# Designing a minibinder against Ropporin-1-like protein

The target is Ropporin-1-like protein: MNAATQRTDTGLSPGLLKTLHKQLSPRETCSKEEVQKKWKGLCLPVDQLESLLSLGSFGSDIDWMEFFSLGCSALGGTLVSSLKFACEILTEDEEGGAARIPFDTFVKLYTYLAHLDGDMPQQHIDNFLSSLQLQVNKQNGMIQVSNFYISRK

The starting binder is: GPPLTADEYFKLLGQAESFEEMMEIYKDAVAQYLKGPLSKSEFKSLKELVAFILANVYGMSPDEIDEALEEAVREVLEAQ

Predicted complex (target, then binder):
Amino acid sequence: MNAATQRTDTGLSPGLLKTLHKQLSPRETCSKEEVQKKWKGLCLPVDQLESLLSLGSFGSDIDWMEFFSLGCSALGGTLVSSLKFACEILTEDEEGGAARIPFDTFVKLYTYLAHLDGDMPQQHIDNFLSSLQLQVNKQNGMIQVSNFYISRK
Amino acid sequence: GPPLTADEYFKLLGQAESFEEMMEIYKDAVAQYLKGPLSKSEFKSLKELVAFILANVYGMSPDEIDEALEEAVREVLEAQ
């Protein structure tokens, strides 16, 4: 018996999603076969992969950032938690943990995650990002990840 | 004048030219949330935007951001 029938200790984790990202991220798209191969190579449950793929309406090719965002949403649960997981993985513990990402990458992640969360209409998503872009452009167009968990209060 | 909408607050925050201007806009949004025109969801989104700006533009730590946002609430409550 494996974890798929008796326990979930082989399910997706932040560390395993990070490993998948390293293996698959050099391409903007991957085939379903490539994703399945890497997923099985990490001993992850196939039914969990099928669940994630069903949420994204993927064809034979998978937009990696969309799939990655679905994985982050499954692990984080909220928009902010999911965004933190995504940004931490993308920066891969860069040089002492001063994690920064390009704003264009943040826009992609925020948009995918906000649609999955369903808390904000598209107009508000666009206005949030446009307003943040105006401010961030004053500062070299990068997002620092470490401080965005203010909403815990 | 009529209360600002959430979209108008987003626009004002994007256009703010200083920390002080941004915090005045935030305090106005706090007042509208306490009065009831802004929903909890709308206010949460505005608060998150302010927090992202404070961290990424003004280099503030989470503790500094918490203090600034709490002070804004206190100032609005004291003005009532």

Every structure and binding outcome here comes from computation rather than measurement.

## Binder helix 3 and the polar contacts

Trial 1. The starting binder is the first template, the design to beat. Its S45, on helix 3, grazes target M120 and F128, while its L69, on helix 4, has no stable contact. What does S45E/L69D do?

Prediction: It ranks lower and is dropped. The binder shifts, with E45 hydrogen-bonding to target T78 and S81, and loses some packing on target F128, L132 and N147. That loss may outweigh the new bonds, but neither mutation can be blamed alone.

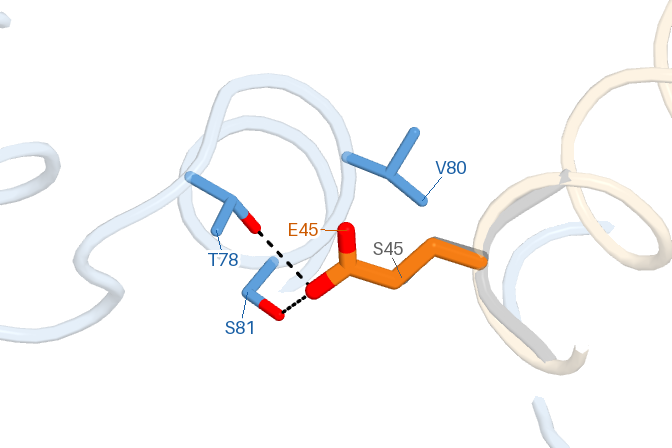
S45E near target T78, V80 and S81 (blue), with the old side chain gray, the new one orange and the old binder overlaid on the new pose. Here and below, any dashes link polar atoms that lie close in one sampled model; the description keeps to bonds found in a majority of the models.

Trial 2. How does S45Q fare at the same lightly engaged serine?

Prediction: It ranks about the same, so the template stays. Q45 lies against target H124 and F128 and hydrogen-bonds to the H124 backbone, without evident benefit.

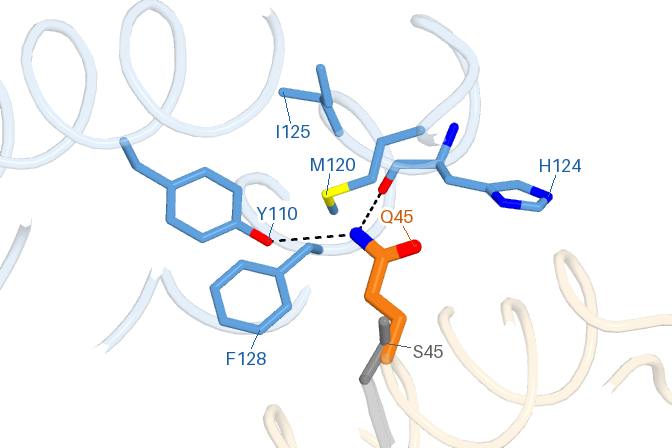
S45Q beside target M120, H124 and F128.

Trial 3. Binder D7, on helix 1, hydrogen-bonds to target Q123 and N127. Binder N56, on helix 3, touches target I143 and bonds to the Q144 backbone. What follows from D7H/N56R?

Prediction: The variant ranks far lower and is discarded. It cannot be placed reliably on the target. Disrupted hydrogen bonds or arginine's bulk could be responsible.

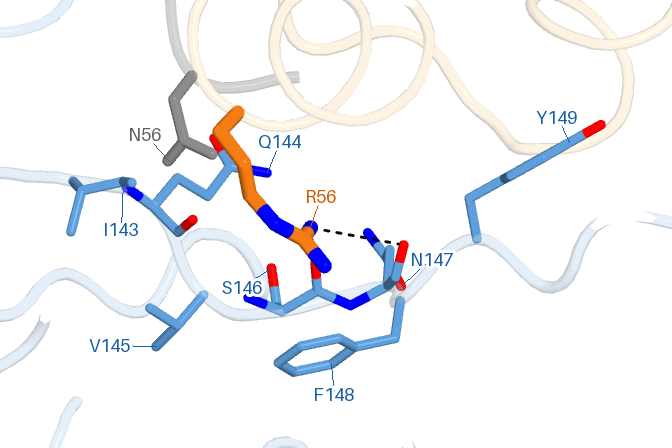
N56R with target I143 through Y149.

Trial 4. Binder E17, in a loop, only brushes target K138. Does E17D matter?

Prediction: The rank hardly moves, and the template stands. D17 forms a salt bridge with target K138, which may gain little because water competes for both charges.

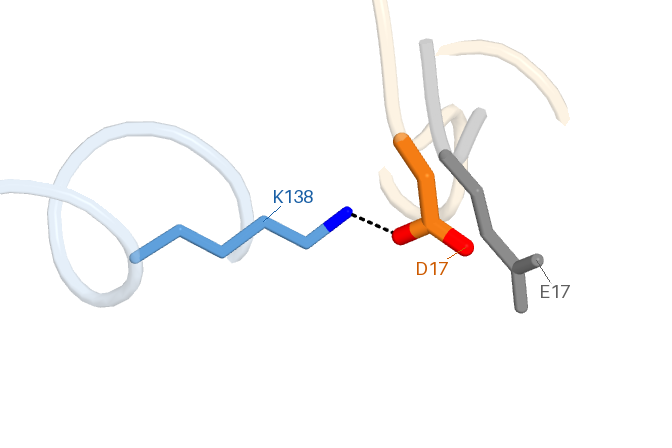
E17D next to target K138.

## Around target M120 and F128

Trial 5. Binder F52, on helix 3, sits against target F106, F128, L132 and F148, while binder S45 makes only glancing contact. How does S45D/F52N compare?

Prediction: It is predicted to bind far worse, has no trustworthy pose and is set aside. Polar asparagine probably suits this hydrophobic patch poorly, though the aspartate may also contribute.

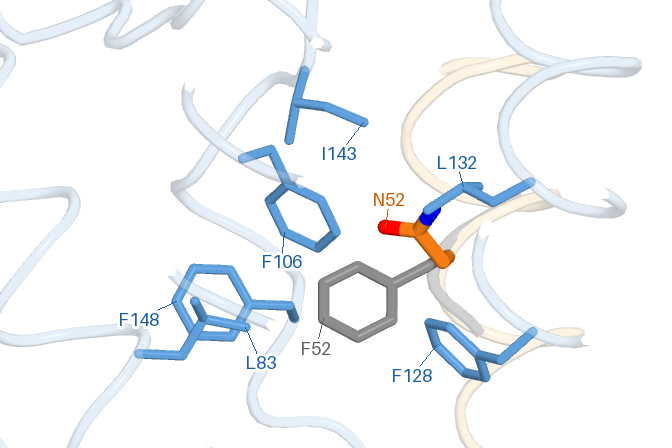
F52N overlaid on the earlier pose, among target F106, F128, L132 and F148.

Trial 6. Binder E48 rests on target V80, one helical turn from the loosely engaged binder S45. What happens with S45Q/E48L?

Prediction: The pair ranks higher and becomes the template. Q45 meets target M120, and L48 settles against target L83 and F128. Since S45Q alone is neutral, replacing a charge with leucine beside hydrophobic residues probably drives the gain, perhaps helped by the glutamine.

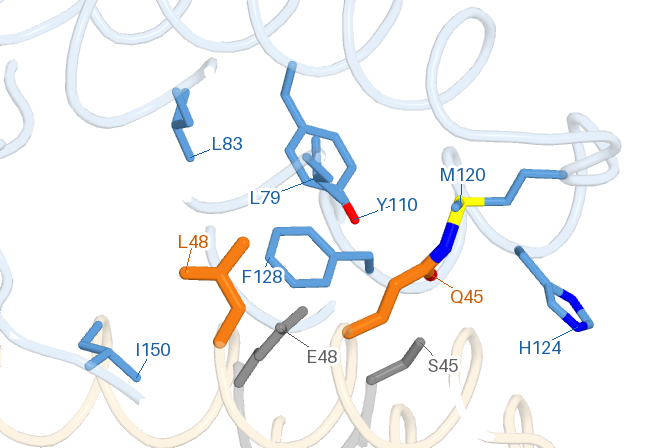
S45Q/E48L with target L83, M120, H124 and F128.

Trial 7. Binder S41, on helix 3, scarcely reaches target M120. What is the effect of S41K?

Prediction: This design is predicted to bind better and is the new template. K41 lies along target M120 and forms salt bridges with target D117 and D119. Lysine's length and positive charge appear to suit this acidic loop.

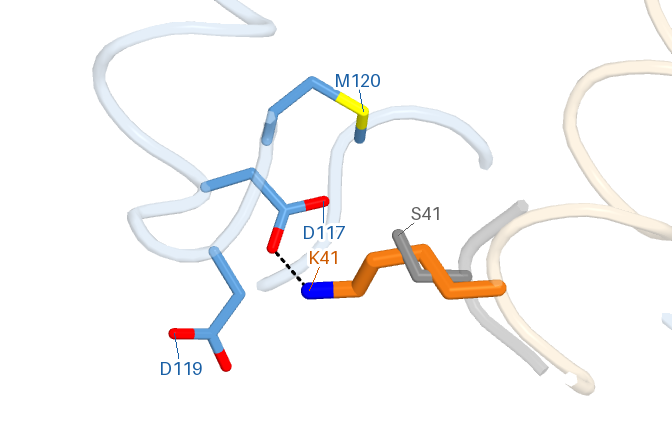
S41K beside target D117, D119 and M120.

Trial 8. Binder G14, on helix 1, hydrogen-bonds through its backbone to target Q135. Where does G14I rank?

Prediction: It ranks far lower, so glycine stays. The binder adopts a different pose, with I14 against target M120 and F128. The original arrangement may have no room for a branched side chain here.

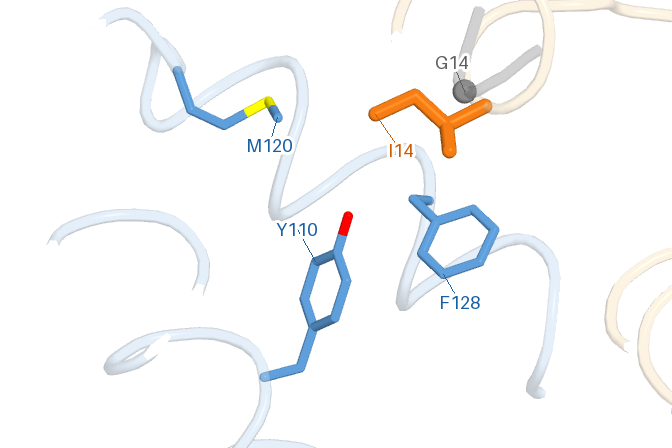
G14I near target Y110, M120 and F128, with the old binder overlaid on the new pose.

Trial 9. Binder E42, on helix 3, skims target H124, while binder N56 hydrogen-bonds with target Q139 and the Q144 backbone. What comes of E42F/N56A?

Prediction: Binding is predicted to be far worse, and neither mutation is kept. F42 leans on target H124, but A56 hardly reaches the target. Losing asparagine's bonds is a plausible cause, although the mutations are not separated.

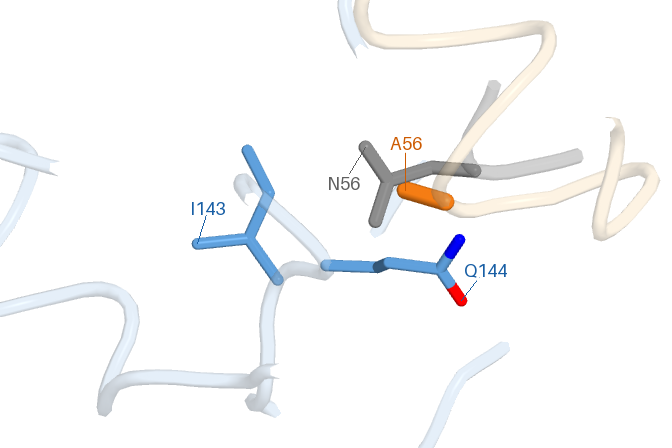
N56A opposite target I143 and Q144.

## The target's hydrophobic patch

Trial 10. In the template, binder L48 touches target L83, F128, F148 and I150. How does L48F fare?

Prediction: It ranks far lower, and leucine remains. F48 contacts target V80, L83, F128 and F148, but binder N56 loses its bond to the target Q144 backbone, and binder P62 leaves target N147. The larger ring may displace the rest of the interface, despite new contacts with target Y149.

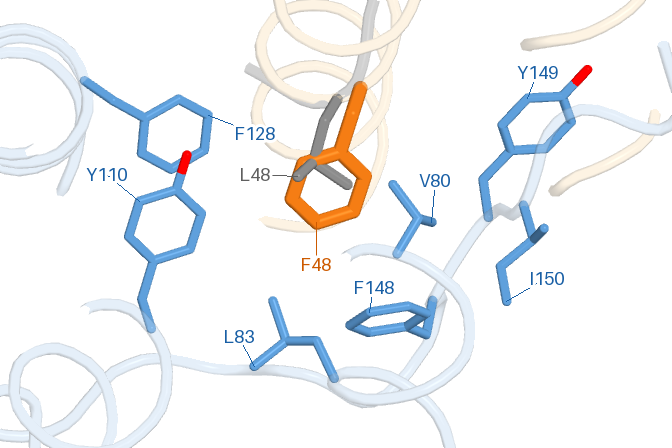
L48F among target V80, L83, F128 and F148.

Trial 11. Binder Q45 contacts target M120, and binder D66, on helix 4, contacts target Y149. What does Q45F/D66H change?

Prediction: The rank is about level, leaving the template in place. F45 touches target L79 and M120, H66 has no lasting partner, and binder L48 loses target L83. Gains and losses may cancel.

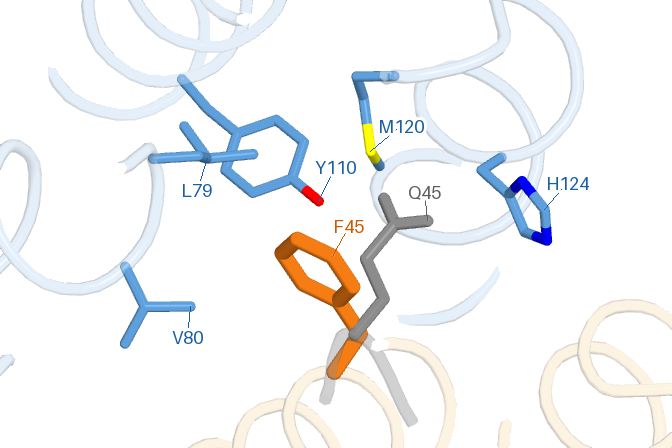
Q45F near target L79, M120 and H124.

Trial 12. Binder D7 now hydrogen-bonds to target H124 and N127, and binder L48 occupies the hydrophobic patch. How does D7E/L48I compare?

Prediction: It ranks about the same and is not adopted. E7 makes only faint contact, while I48 keeps leucine's partners and adds target L79. Position 48 seems to accept either aliphatic shape, and the D7 bonds may be dispensable.

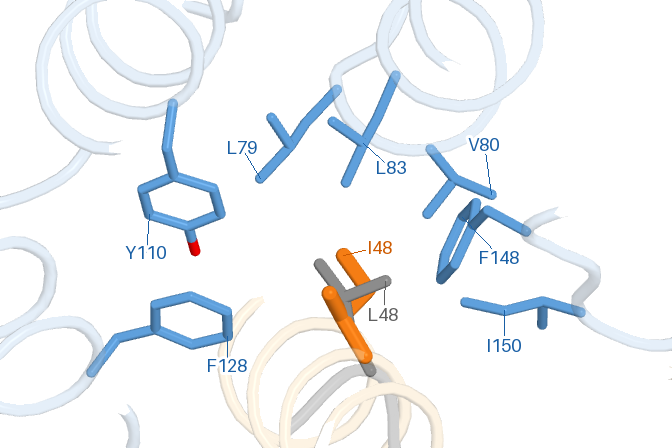
L48I among target L79, L83, F128, F148 and I150.

Trial 13. Binder F52 now touches target L83, F106, L132, I143 and F148, while binder D66 meets target Y149. What results from F52L/D66E?

Prediction: The variant ranks higher and takes over as template. L52 contacts target F106, L132 and N147, E66 reaches target I150, and binder Q45 gains target L79. Leucine stays hydrophobic and may fit more easily, but the contacts do not show which mutation helps.

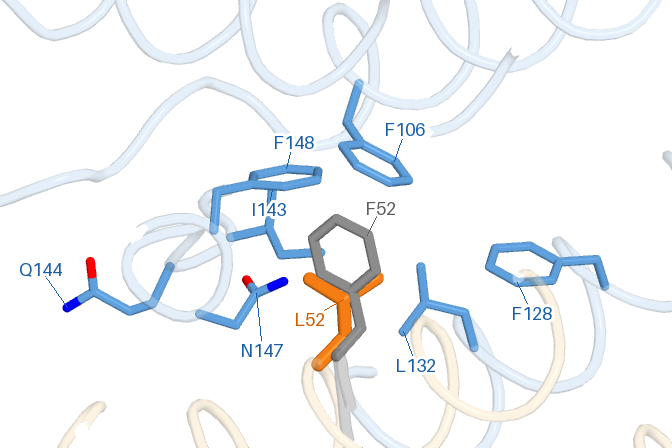
F52L with target F106, L132, N147 and F148.

## Around target Q135 and Q144

Trial 14. Binder L13, on helix 1, makes a backbone hydrogen bond to target Q135. Does L13E alter the ranking?

Prediction: There is little difference, and the template is retained. E13 makes the same bond, which probably explains the tolerance, since the side chain takes no part in it.

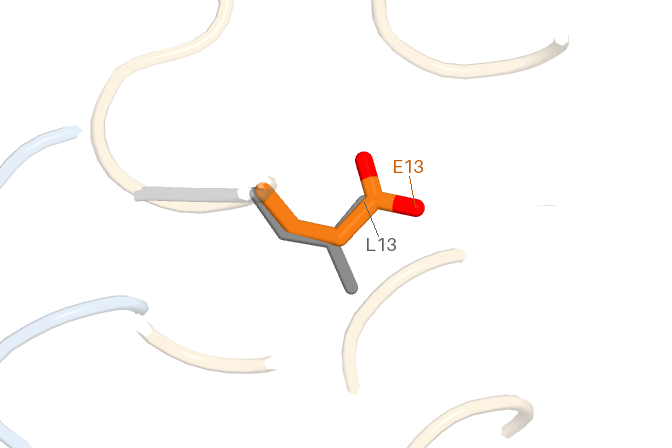
L13E, with no target residue near enough to draw.

Trial 15. Binder K11, on helix 1, grazes target S131, and binder V57, on helix 3, rests on target Q135. What about K11T/V57L?

Prediction: Predicted binding is about unchanged, so neither mutation is carried forward. T11 and L57 keep the same partners, suggesting some latitude at both sites.

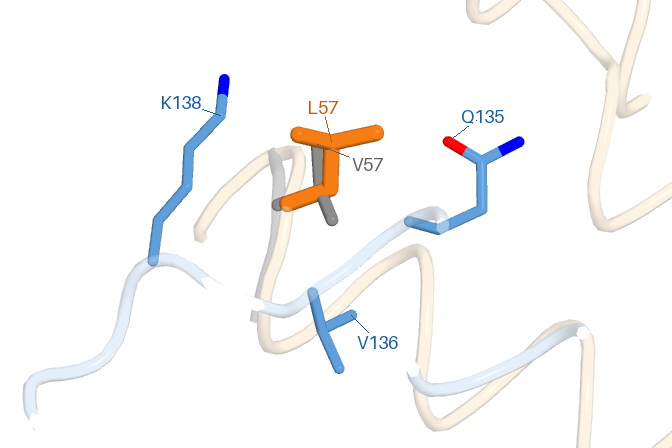
V57L beside target Q135, V136 and K138.

Trial 16. Binder N56 lies against target V136 and Q144 and bonds to the Q144 backbone. How does N56W fare?

Prediction: It ranks lower and is dropped. W56 keeps the bond and reaches target F106, L132, I143, N147 and F148. However, binder K41 loses its salt bridge to target D117, and binder Q45 loses target L79 and H124. Bulk at this end of helix 3 may unsettle the other end.

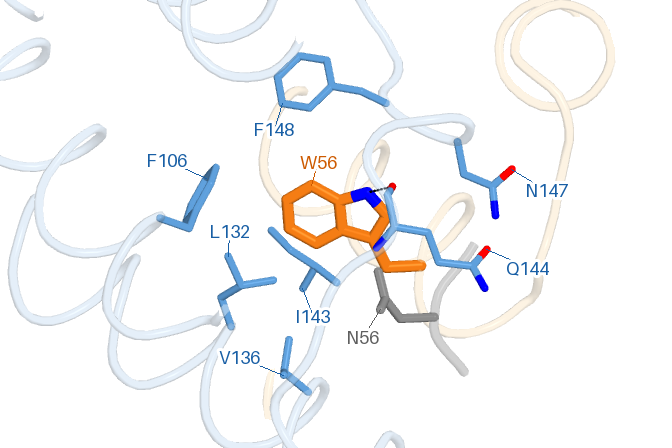
N56W among target F106, L132, I143, Q144 and F148.

## The whole interface

The best design, from trial 13, carries S41K/S45Q/E48L/F52L/D66E and ranks far higher than the start: GPPLTADEYFKLLGQAESFEEMMEIYKDAVAQYLKGPLSKKEFKQLKLLVALILANVYGMSPDEIEEALEEAVREVLEAQ

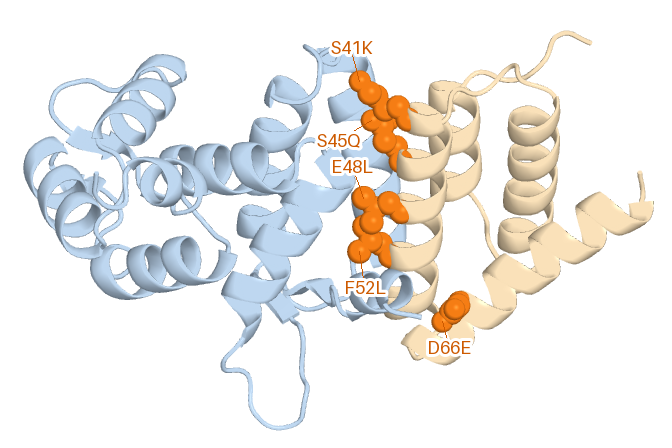
The final complex, with the target pale blue, the binder pale orange and side chains that differ from the start as orange spheres.

The predictions favor a binder whose helix 3 presents medium-sized aliphatic side chains at 48 and 52 to target F106, F128, L132 and F148. On either side, they favor lysine at 41, facing the target's acidic loop at D117, and asparagine at 56, bonding to the target Q144 backbone. Binder F10, L49 and I53 add packing, though no trial varies them, and glycine at 14 appears to let helix 1 approach target Q135.

Binder positions 11, 13, 17 and 57 tolerate the substitutions tried, and 45 accepts serine, glutamine or phenylalanine. Glutamate at 66 is kept, but its own contribution is unknown. The predictions disfavor isoleucine at 14, phenylalanine at 48 and tryptophan at 56. Paired mutations also warn, less firmly, against acids at 45, asparagine at 52, and alanine or arginine at 56.